User: How can a small protein grip a surface where oily side chains sit among acidic and other polar groups, which need new partners when they lose their water? My target is a DUF4174 domain-containing protein from Rhodobacterales, and I have a 66-residue minibinder.

Target: MNRLQRLTLLAALTALPLAQSVSAQEAEGQSPAPDATLSEDAAPADLSAEEAAPAFEIRDGYDVDIAEYQWTHRPVVVFADSPADPRYQEQIDELLQDIPALMTRDVVVFVDTDPKARSALRKKLRPRGFMLVLLGKDGGVKLRKPLPWSVRELSRTIDKMPMRQREIEARREG

Starting binder: QPLRYRQIGNTFYVDDLELARRVAYRYGLTLVFHLPSSNSYGLRDADGKSRVIIIETEEERRRRAQ

The predicted pose of the binder on its target:
């Protein structure tokens, strides 16, 4: 159930990004697009990445049932009024700086950039404009901020939680 | 033929998925996640900065231009 759903989402995402990682960009702001040529090198590497451990995911929060994550994850929810909001984009930049720190703390990220969709998360958390929300594993709101936070700041907040301290202690003993 | 899109800051506005793929390829953008609810994509450029591609309907583009 869970693994098949993840594979389906990953397969849909692989249809979009054949973008190569190159630092050199030709013309910014102009729109001449020569043909897009797909490289043969992309296919073998994709199969190797697909068999790796599940990667960190950022998910659309529109139809998530947040109760399904209680006791297993610490949701980080990023709200904005538009995907063009610079604070939303800055928050994503920050989250991508230290993905291992988020993963070891069982963080899952949900993003909601369309207030008109009136998602269940918006009904529950009632954001205005940009809003960063952290939920504990108990489902309680631990943090609400109207500006982006770093992974370091999020980690400090999580590490003060009693349940997190018990997790750290349990790993040390065994 | 030139493909029409608009860039405002770190955000690209395109008319459909095909153009979104070409813009991502042209600018070396790597997909990080997809938001079907807002018809947008979160991406990362070669320097690690977030970029966004928004697929607009004709109605949405008209409304933004007003």
């Amino acid at each position: 159930m869970n693994r098949l759903q993840r594979l389906t989402l990953l397969a849909a995402l692989t249809a979009l990004p054949l973008a190569q990682s190159v630092s050199a960009q030709e013309a910014e702001g102009q729109s001449p697009a020569p043909d897009a040529t797909l490289s043969e090198d992309a296919a073998p590497a994709d199969l190797s990445a697909e068999e790796a451990a599940p990667a960190f995911e950022i998910r659309d929060g529109y139809d998530v049932d947040i109760a399904e994550y209680q006791w297993t994850h610490r949701p980080v929810v990023v709200f904005a009024d538009s995907p063009a909001d610079p604070r939303y984009q800055e928050q994503i930049d920050e989250l991508l700086q230290d993905i291992p720190a988020l993963m070891t703390r069982d963080v899952v990220v949900f993003v909601d950039t369309d207030p008109k969709a009136r998602s269940a998360l918006r009904k529950k958390l009632r954001p205005r404009g940009f809003m960063l929300v952290l939920l504990g594993k108990d489902g309680g709101v631990k943090l609400r901020k109207p500006l982006p936070w770093s992974v370091r700041e999020l980690s400090r907040t999580i590490d003060k939680m009693p349940m997190r301290q018990r997790e750290i202690e349990a790993r040390r003993e065994g | 033929q030139p493909l029409r899109y608009r860039q405002i800051g770190n955000t690209f506005y395109v008319d459909d998925l095909e153009l979104a793929r070409r813009v991502a390829y042209r600018y070396g953008l790597t997909l990080v996640f997809h938001l079907p609810s807002s018809n947008s994509y979160g991406l990362r450029d070669a320097d690690g900065k977030s970029r966004v591609i928004i697929i607009e309907t004709e109605e949405e583009r008209r409304r933004r231009a007003q």

Expert: It has to balance nonpolar packing with hydrogen bonding. All the structures and binding outcomes here come from computational prediction, not measurement. Each mutant is compared with the reference, the best design so far, beginning with your starting binder.

User: Is binding worse or better with Tyr5Met/Arg26Leu/Leu35Pro?

Expert: Far worse in the prediction, with no reliable pose. In the reference, binder Tyr5 hydrogen-bonds to the backbone of target Gln30, Arg26 meets target Glu26, and Leu35 covers target Asp60, Val111 and Thr113. Methionine lacks the hydroxyl, and proline may distort the strand.

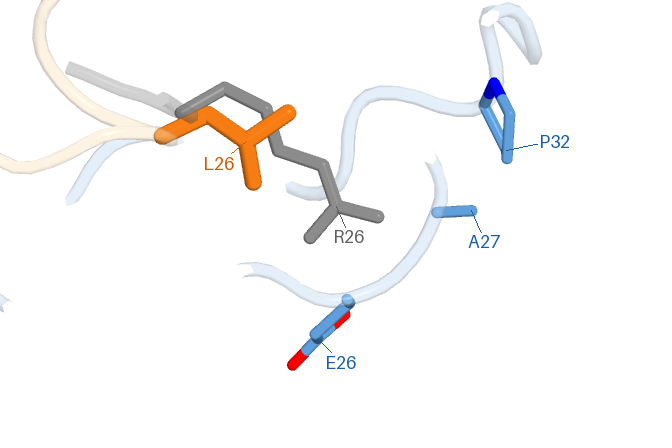
Arg26Leu, with the old side chain gray, the new one orange, and target Glu26, Ala27 and Pro32 blue. Throughout, dashed lines are the polar contacts of just the one model drawn; some don't hold up in repeat predictions, and the text doesn't count them.

User: Should I prioritize Arg44Gln/Ser50Thr when choosing which binders to make?

Expert: Yes, predicted binding rises, and this becomes the reference. Binder Gln44 still touches target Leu96. Thr50 keeps serine's hydrogen bonds to target Asp93 and adds packing against target Gln89 and Ile92, plausibly through its extra methyl. The pose shifts, bringing binder Thr11 against target Ala84.

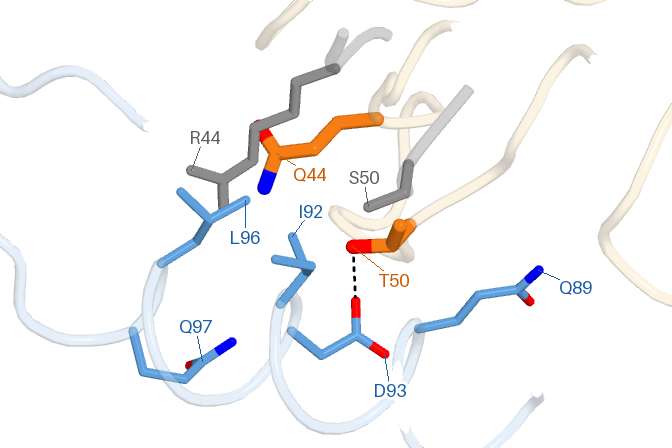
Arg44Gln/Ser50Thr with target Gln89, Ile92, Asp93 and Leu96.

User: Does Glu18Leu/Leu29Phe/Phe33Trp improve complementarity at the interface?

Expert: No, modelled binding worsens. Binder positions 18 and 29 make no lasting contact before or after. Trp33 retains packing against target Ile58, Tyr88 and Ile92 and adds a hydrogen bond to that tyrosine. As the pose moves, binder Leu35 gains target Thr113 but Thr50 loses target Ile92, so the larger ring may unsettle nearby packing.

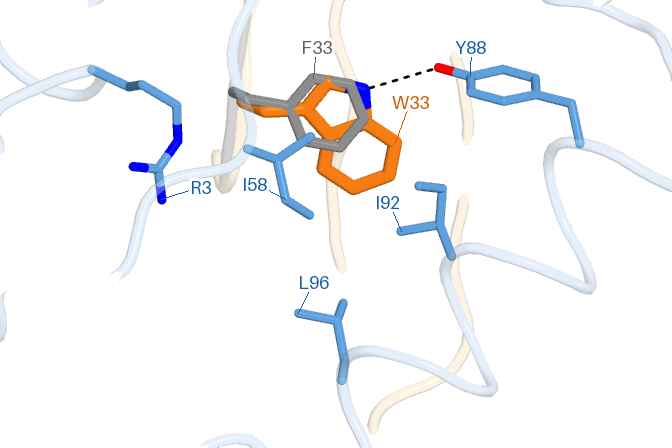
Phe33Trp with target Ile58, Tyr88 and Ile92.

User: Does Leu35Ile/Ser40Thr/Thr50Asn weaken or strengthen binding?

Expert: It is predicted to weaken it greatly, leaving no dependable pose. Binder Leu35 normally rests on target Asp60 and Val111, and Ser40 on target Pro83. Branching next to the backbone may crowd those spots, while Asn50 gives up threonine's methyl and hydroxyl beside the target's helix.

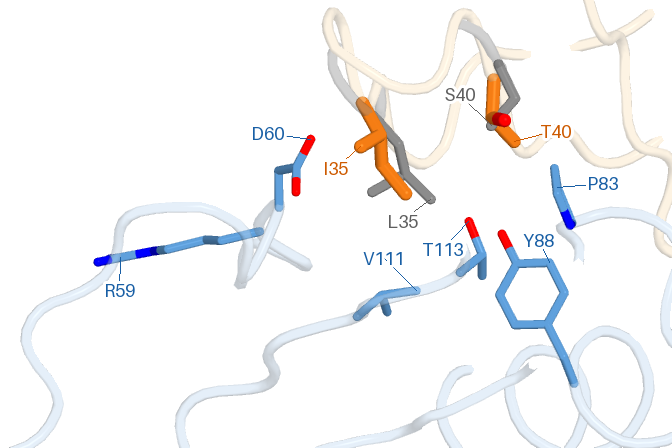
Leu35Ile/Ser40Thr with target Asp60, Pro83 and Val111.

User: Should Ala24Gly/Leu31Met/Leu35Tyr be a priority?

Expert: No, expected binding falls sharply, and the binder cannot be placed with confidence. Tyrosine may be too large for leucine's place against target Asp60 and Val111. Binder Leu31 touches target Leu13 in the reference; Ala24 has no stable partner, but glycine could loosen its helix.

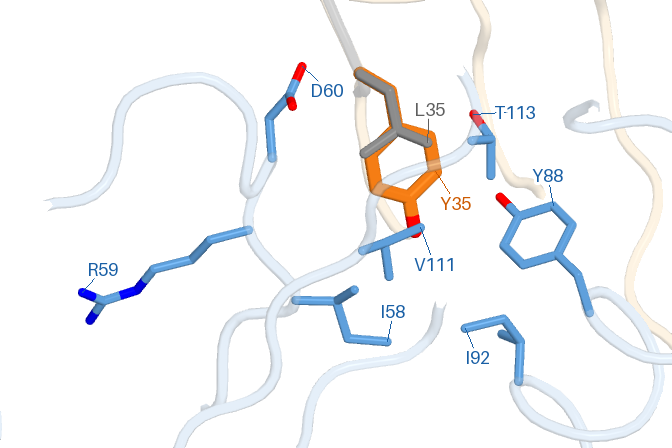
Leu35Tyr with target Ile58, Asp60 and Val111.

User: Does Ala20Val/Pro36Ala/Val52Thr improve the fit?

Expert: No, computed binding is much worse, with no trustworthy pose. In the reference, binder Pro36 lies against target Asp60, Val52 against target Pro83 and Gln89, and Ala20 has no regular contact. Losing proline may slacken the loop, and threonine puts a hydroxyl where a methyl packs.

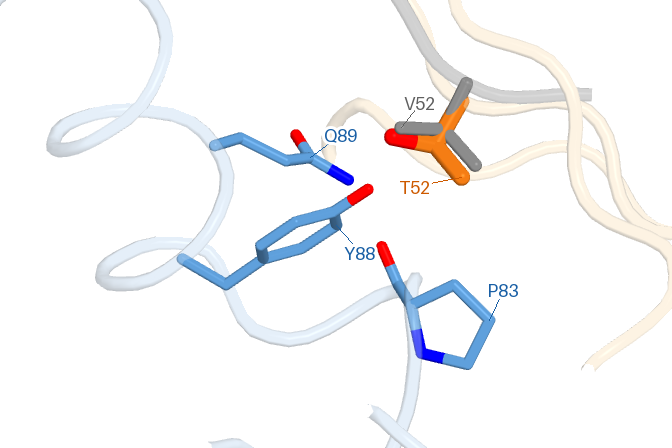
Val52Thr with target Pro83, Tyr88 and Gln89.

User: Is binding better or worse with Arg21Leu/Phe33Met/His34Arg?

Expert: Much worse, by prediction, and the placement is uncertain. Binder Arg21 and His34 only graze the target in the reference, whereas Phe33 sits against target Ile58, Tyr88 and Ile92. Flexible methionine may replace that ring poorly, though its effect is not isolated.

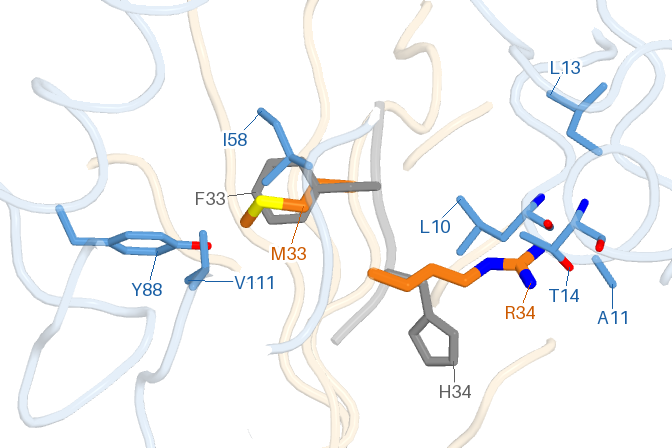
Phe33Met/His34Arg with target Ile58, Tyr88 and Val111.

User: Would you prioritize Leu31Tyr/Ser38Val?

Expert: Yes, modelled binding rises, making this the reference. In a shifted pose, binder position 31 trades target Leu13 for Leu47, Ser48, Ala49 and Ala52. Binder Val38 loses serine's hydrogen bond to target Thr113, but keeps target Pro83 and adds Asp114. Broader packing from either edit may outweigh that loss.

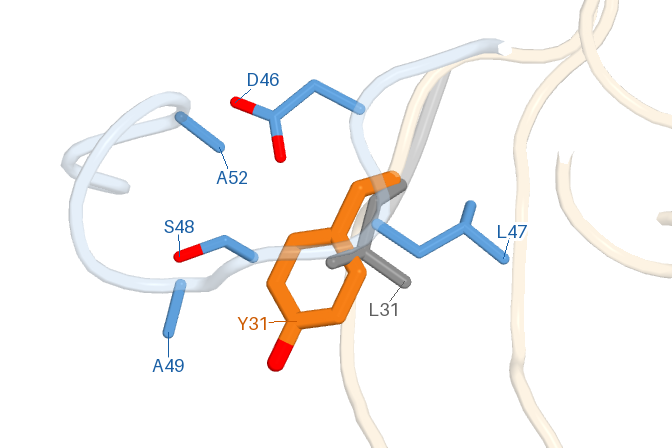
Leu31Tyr with target Leu47, Ser48, Ala49 and Ala52.

User: Does Gln1Arg/Arg22Tyr make the surfaces more complementary?

Expert: No, predicted binding worsens. Binder Arg22 hydrogen-bonds to the target backbone at Glu40 and Ala42, while Tyr22 finds no lasting partner in the shifted pose. Arginine's reach and hydrogen-bond donors probably suit that loop better. Binder position 1 also loses a faint contact with target Glu40.

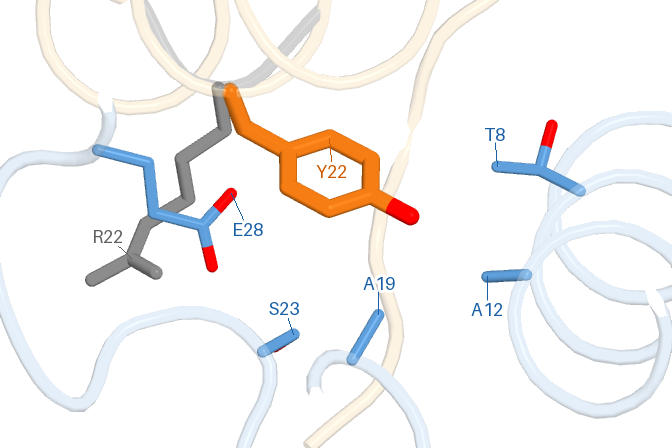
Arg22Tyr with target Thr8, Ala12 and Ala19.

User: Is binding worse or better with Pro2Phe/Ile54Val?

Expert: Neither; it is predicted to be about the same, so the reference stays. Binder Phe2 loses proline's contact with target Thr37, while Val54 still reaches target Pro83. Binder residues 38, 40 and 52 slide off that proline, but Thr11 hydrogen-bonds to its backbone and Val52 meets target Tyr88, perhaps compensating.

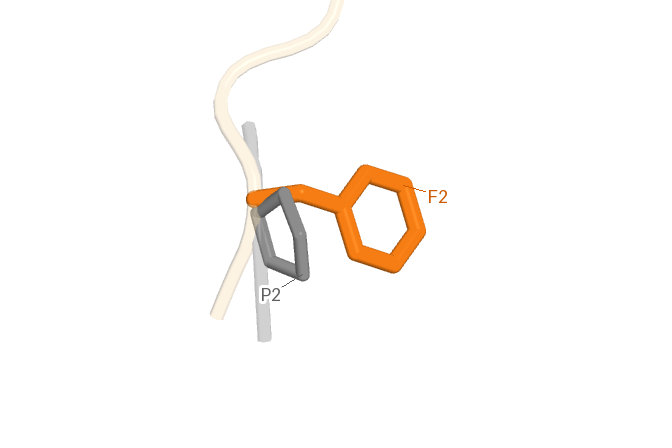
Pro2Phe, with no target residue near enough to draw.

User: Should I favor making Arg4His/Leu35Arg/Val52Leu?

Expert: No, computed binding drops steeply, and no credible pose emerges. Binder Arg4 only brushes target Ala36 and Thr37 in the reference. Arg35 might pair with target Asp60, but also brings charge beside nonpolar target Val111. Leu52 may overfill valine's space against target Pro83 and Gln89.

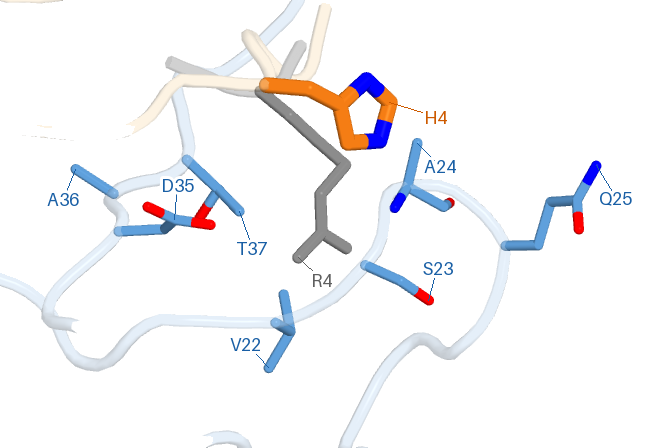
Arg4His with target Asp35, Ala36 and Thr37.

User: Does Ser40Ala/Gly42Asn/Asp47Gln improve complementarity?

Expert: Yes, predicted binding improves, and this mutant becomes the reference. Binder Asn42 packs against and hydrogen-bonds to target Tyr88, where glycine offers nothing. Ala40 keeps target Pro83, and position 47 remains without a stable contact. The pose shifts, parting binder Phe33 from target Tyr88 and binder Thr50 from target Ile92. The amide at 42 is a plausible cause of the gain, but the edits come together.

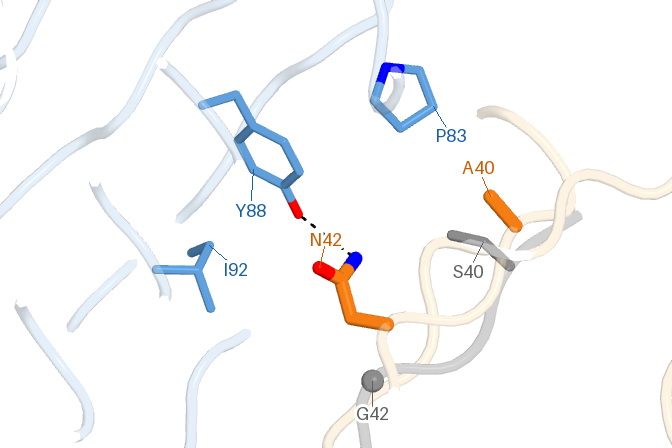
Ser40Ala/Gly42Asn with target Pro83, Tyr88 and Ile92.

User: Is binding stronger or weaker with Arg6Leu/Val38Tyr/Tyr41Asn?

Expert: Far weaker in the model, without a settled pose. Tyrosine may not fit where binder Val38 meets target Pro83 and Asp114. In the reference, binder Arg6 skims target Gln30, and Tyr41 has no persistent target contact, though it could support the binder's fold.

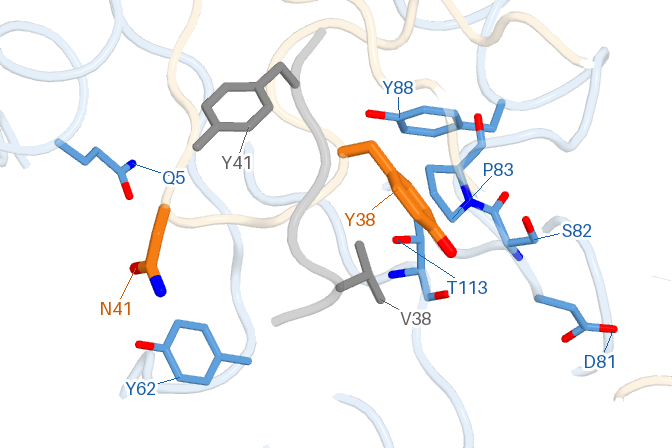
Val38Tyr/Tyr41Asn with target Tyr62, Pro83 and Thr113.

User: Does Arg22Trp/Ser37Tyr deserve priority?

Expert: No, expected binding falls. Binder Tyr37 stays against target Tyr62 but loses serine's backbone and side-chain hydrogen bonds to target Asp60. Binder Arg22, which in this reference bonds to the backbone of target Ala36 and touches target Leu38, gives way to a tryptophan that merely grazes target Leu10. Both polar losses may matter.

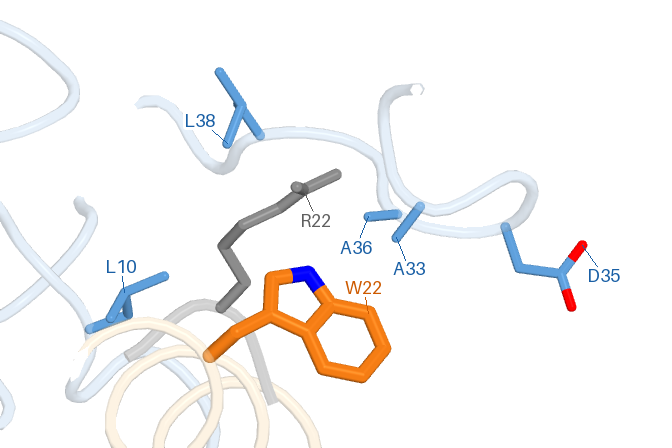
Arg22Trp with target Leu10, Ala36 and Leu38.

User: Does Leu3Ile/Leu35Ser give a closer match to the target?

Expert: No, modelled binding worsens, and the binder adopts a different pose. Its Ser35 hardly reaches target Asp60, Tyr88 and Val111, suggesting that serine is too small and polar to replace leucine's packing. Binder position 3 loses only a glancing contact with target Ala36.

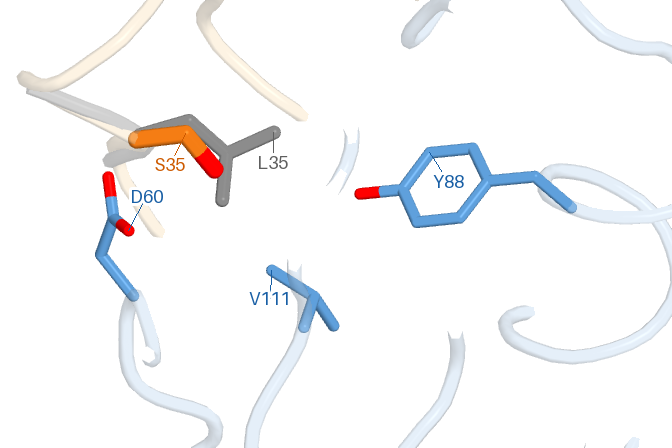
Leu35Ser with target Asp60, Tyr88 and Val111.

User: Is binding better or worse with Leu3Gly/Pro36Phe?

Expert: The prediction is far worse. Binder Phe36 makes a backbone hydrogen bond to target Asp60 in a shifted pose, but proline's packing against target Asp60 and Tyr62 disappears. Its compact, rigid ring probably shapes this loop. Binder position 3 brushes target Ala36 either way.

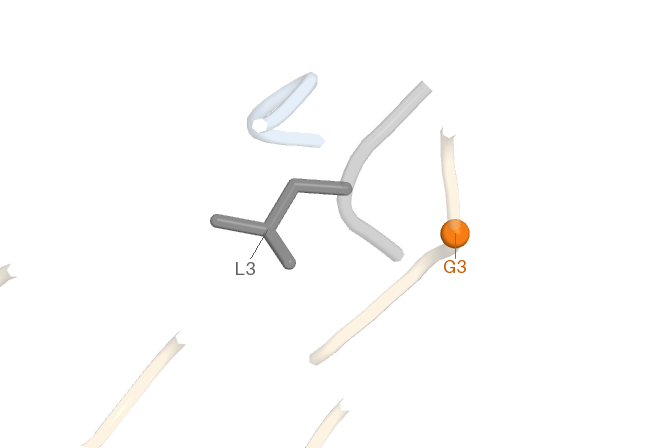
Leu3Gly, with no target residue within drawing range.

User: Should I prioritize Tyr5Trp/Tyr27Met/Phe33Leu?

Expert: No, predicted binding falls a long way, with the pose unresolved. Leucine may cover target Ile58 and Ile92 less well than the flat ring of binder Phe33. In the reference, binder Tyr5 only skims target Gln30 and Ser31, and Tyr27 lacks a lasting contact, but neither edit can be excluded.

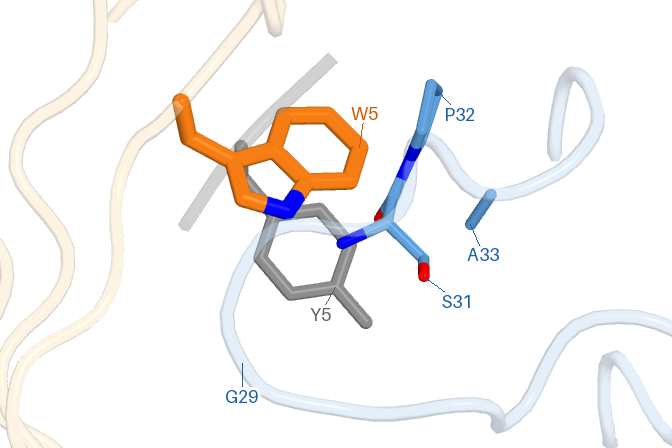
Tyr5Trp with target Gly29, Ser31 and Pro32.

User: Does Val52Ala/Ile54Leu improve the interface's fit?

Expert: No, computed binding worsens greatly, and no convincing pose remains. Both original binder residues press on target Pro83, and Val52 also meets target Gln89. Shrinking one and reshaping the other may spoil that packing, and both edits remove the beta branching that favors a strand.

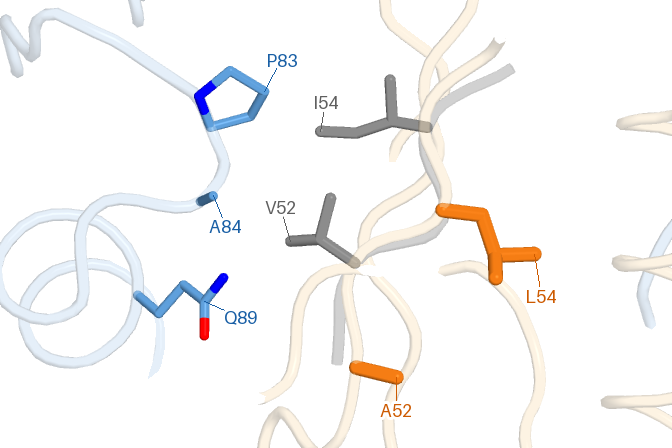
Val52Ala/Ile54Leu with target Pro83, Ala84 and Gln89.

User: Is binding worse or better with Tyr27Phe/Asn42Phe?

Expert: Much worse, as modelled, with no secure placement. Phenylalanine's side chain cannot reproduce the hydrogen bond from binder Asn42 to target Tyr88, and may crowd that ring. Binder Tyr27 has no regular target contact, so contacts don't explain any effect of removing its hydroxyl.

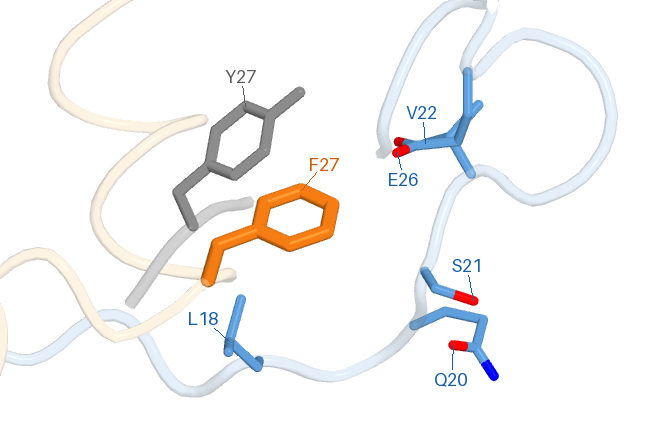
Tyr27Phe with target Leu18, Gln20 and Val22.

User: Which design is best overall?

Expert: The one carrying Leu31Tyr/Ser38Val/Ser40Ala/Gly42Asn/Arg44Gln/Asp47Gln/Ser50Thr. It is predicted to bind far better than the start, with a confidently modelled interface.

Final binder: QPLRYRQIGNTFYVDDLELARRVAYRYGLTYVFHLPSVNAYNLQDAQGKTRVIIIETEEERRRRAQ

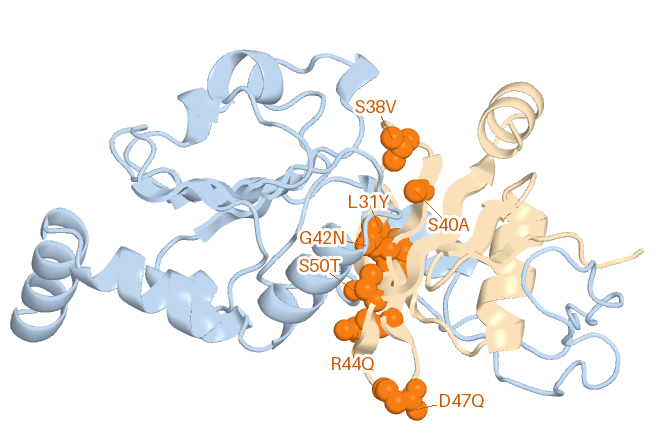
The whole final complex, with the target pale blue, the binder pale orange, and side chains that differ from the start as orange spheres.

User: What does this target want from a binder?

Expert: The predictions favor closely sized nonpolar side chains on the binder's strands: Phe33 against target Ile58 and Ile92, Leu35 against target Asp60 and Val111, and Val52 against target Pro83 and Gln89. Binder Val38, Ala40 and Ile54 complete the packing around that proline, with valine apparently tolerated at 54.

They also favor compact polar partners: binder Ser37, beside a rigid Pro36, for target Asp60; Asn42 for target Tyr88; Thr11 for target Gln89; and Thr50 for target Asp93. Binder Arg22 and Tyr31 reach the target too, but their partners vary between poses, making those contacts less certain.

Since every mutant combines edits, rules for single positions remain inferences. Still, the predictions favor keeping binder Phe33, Leu35, Pro36 and Val52, even over similar residues, and avoiding bulky aromatics at binder positions 22, 35 to 38, and 42.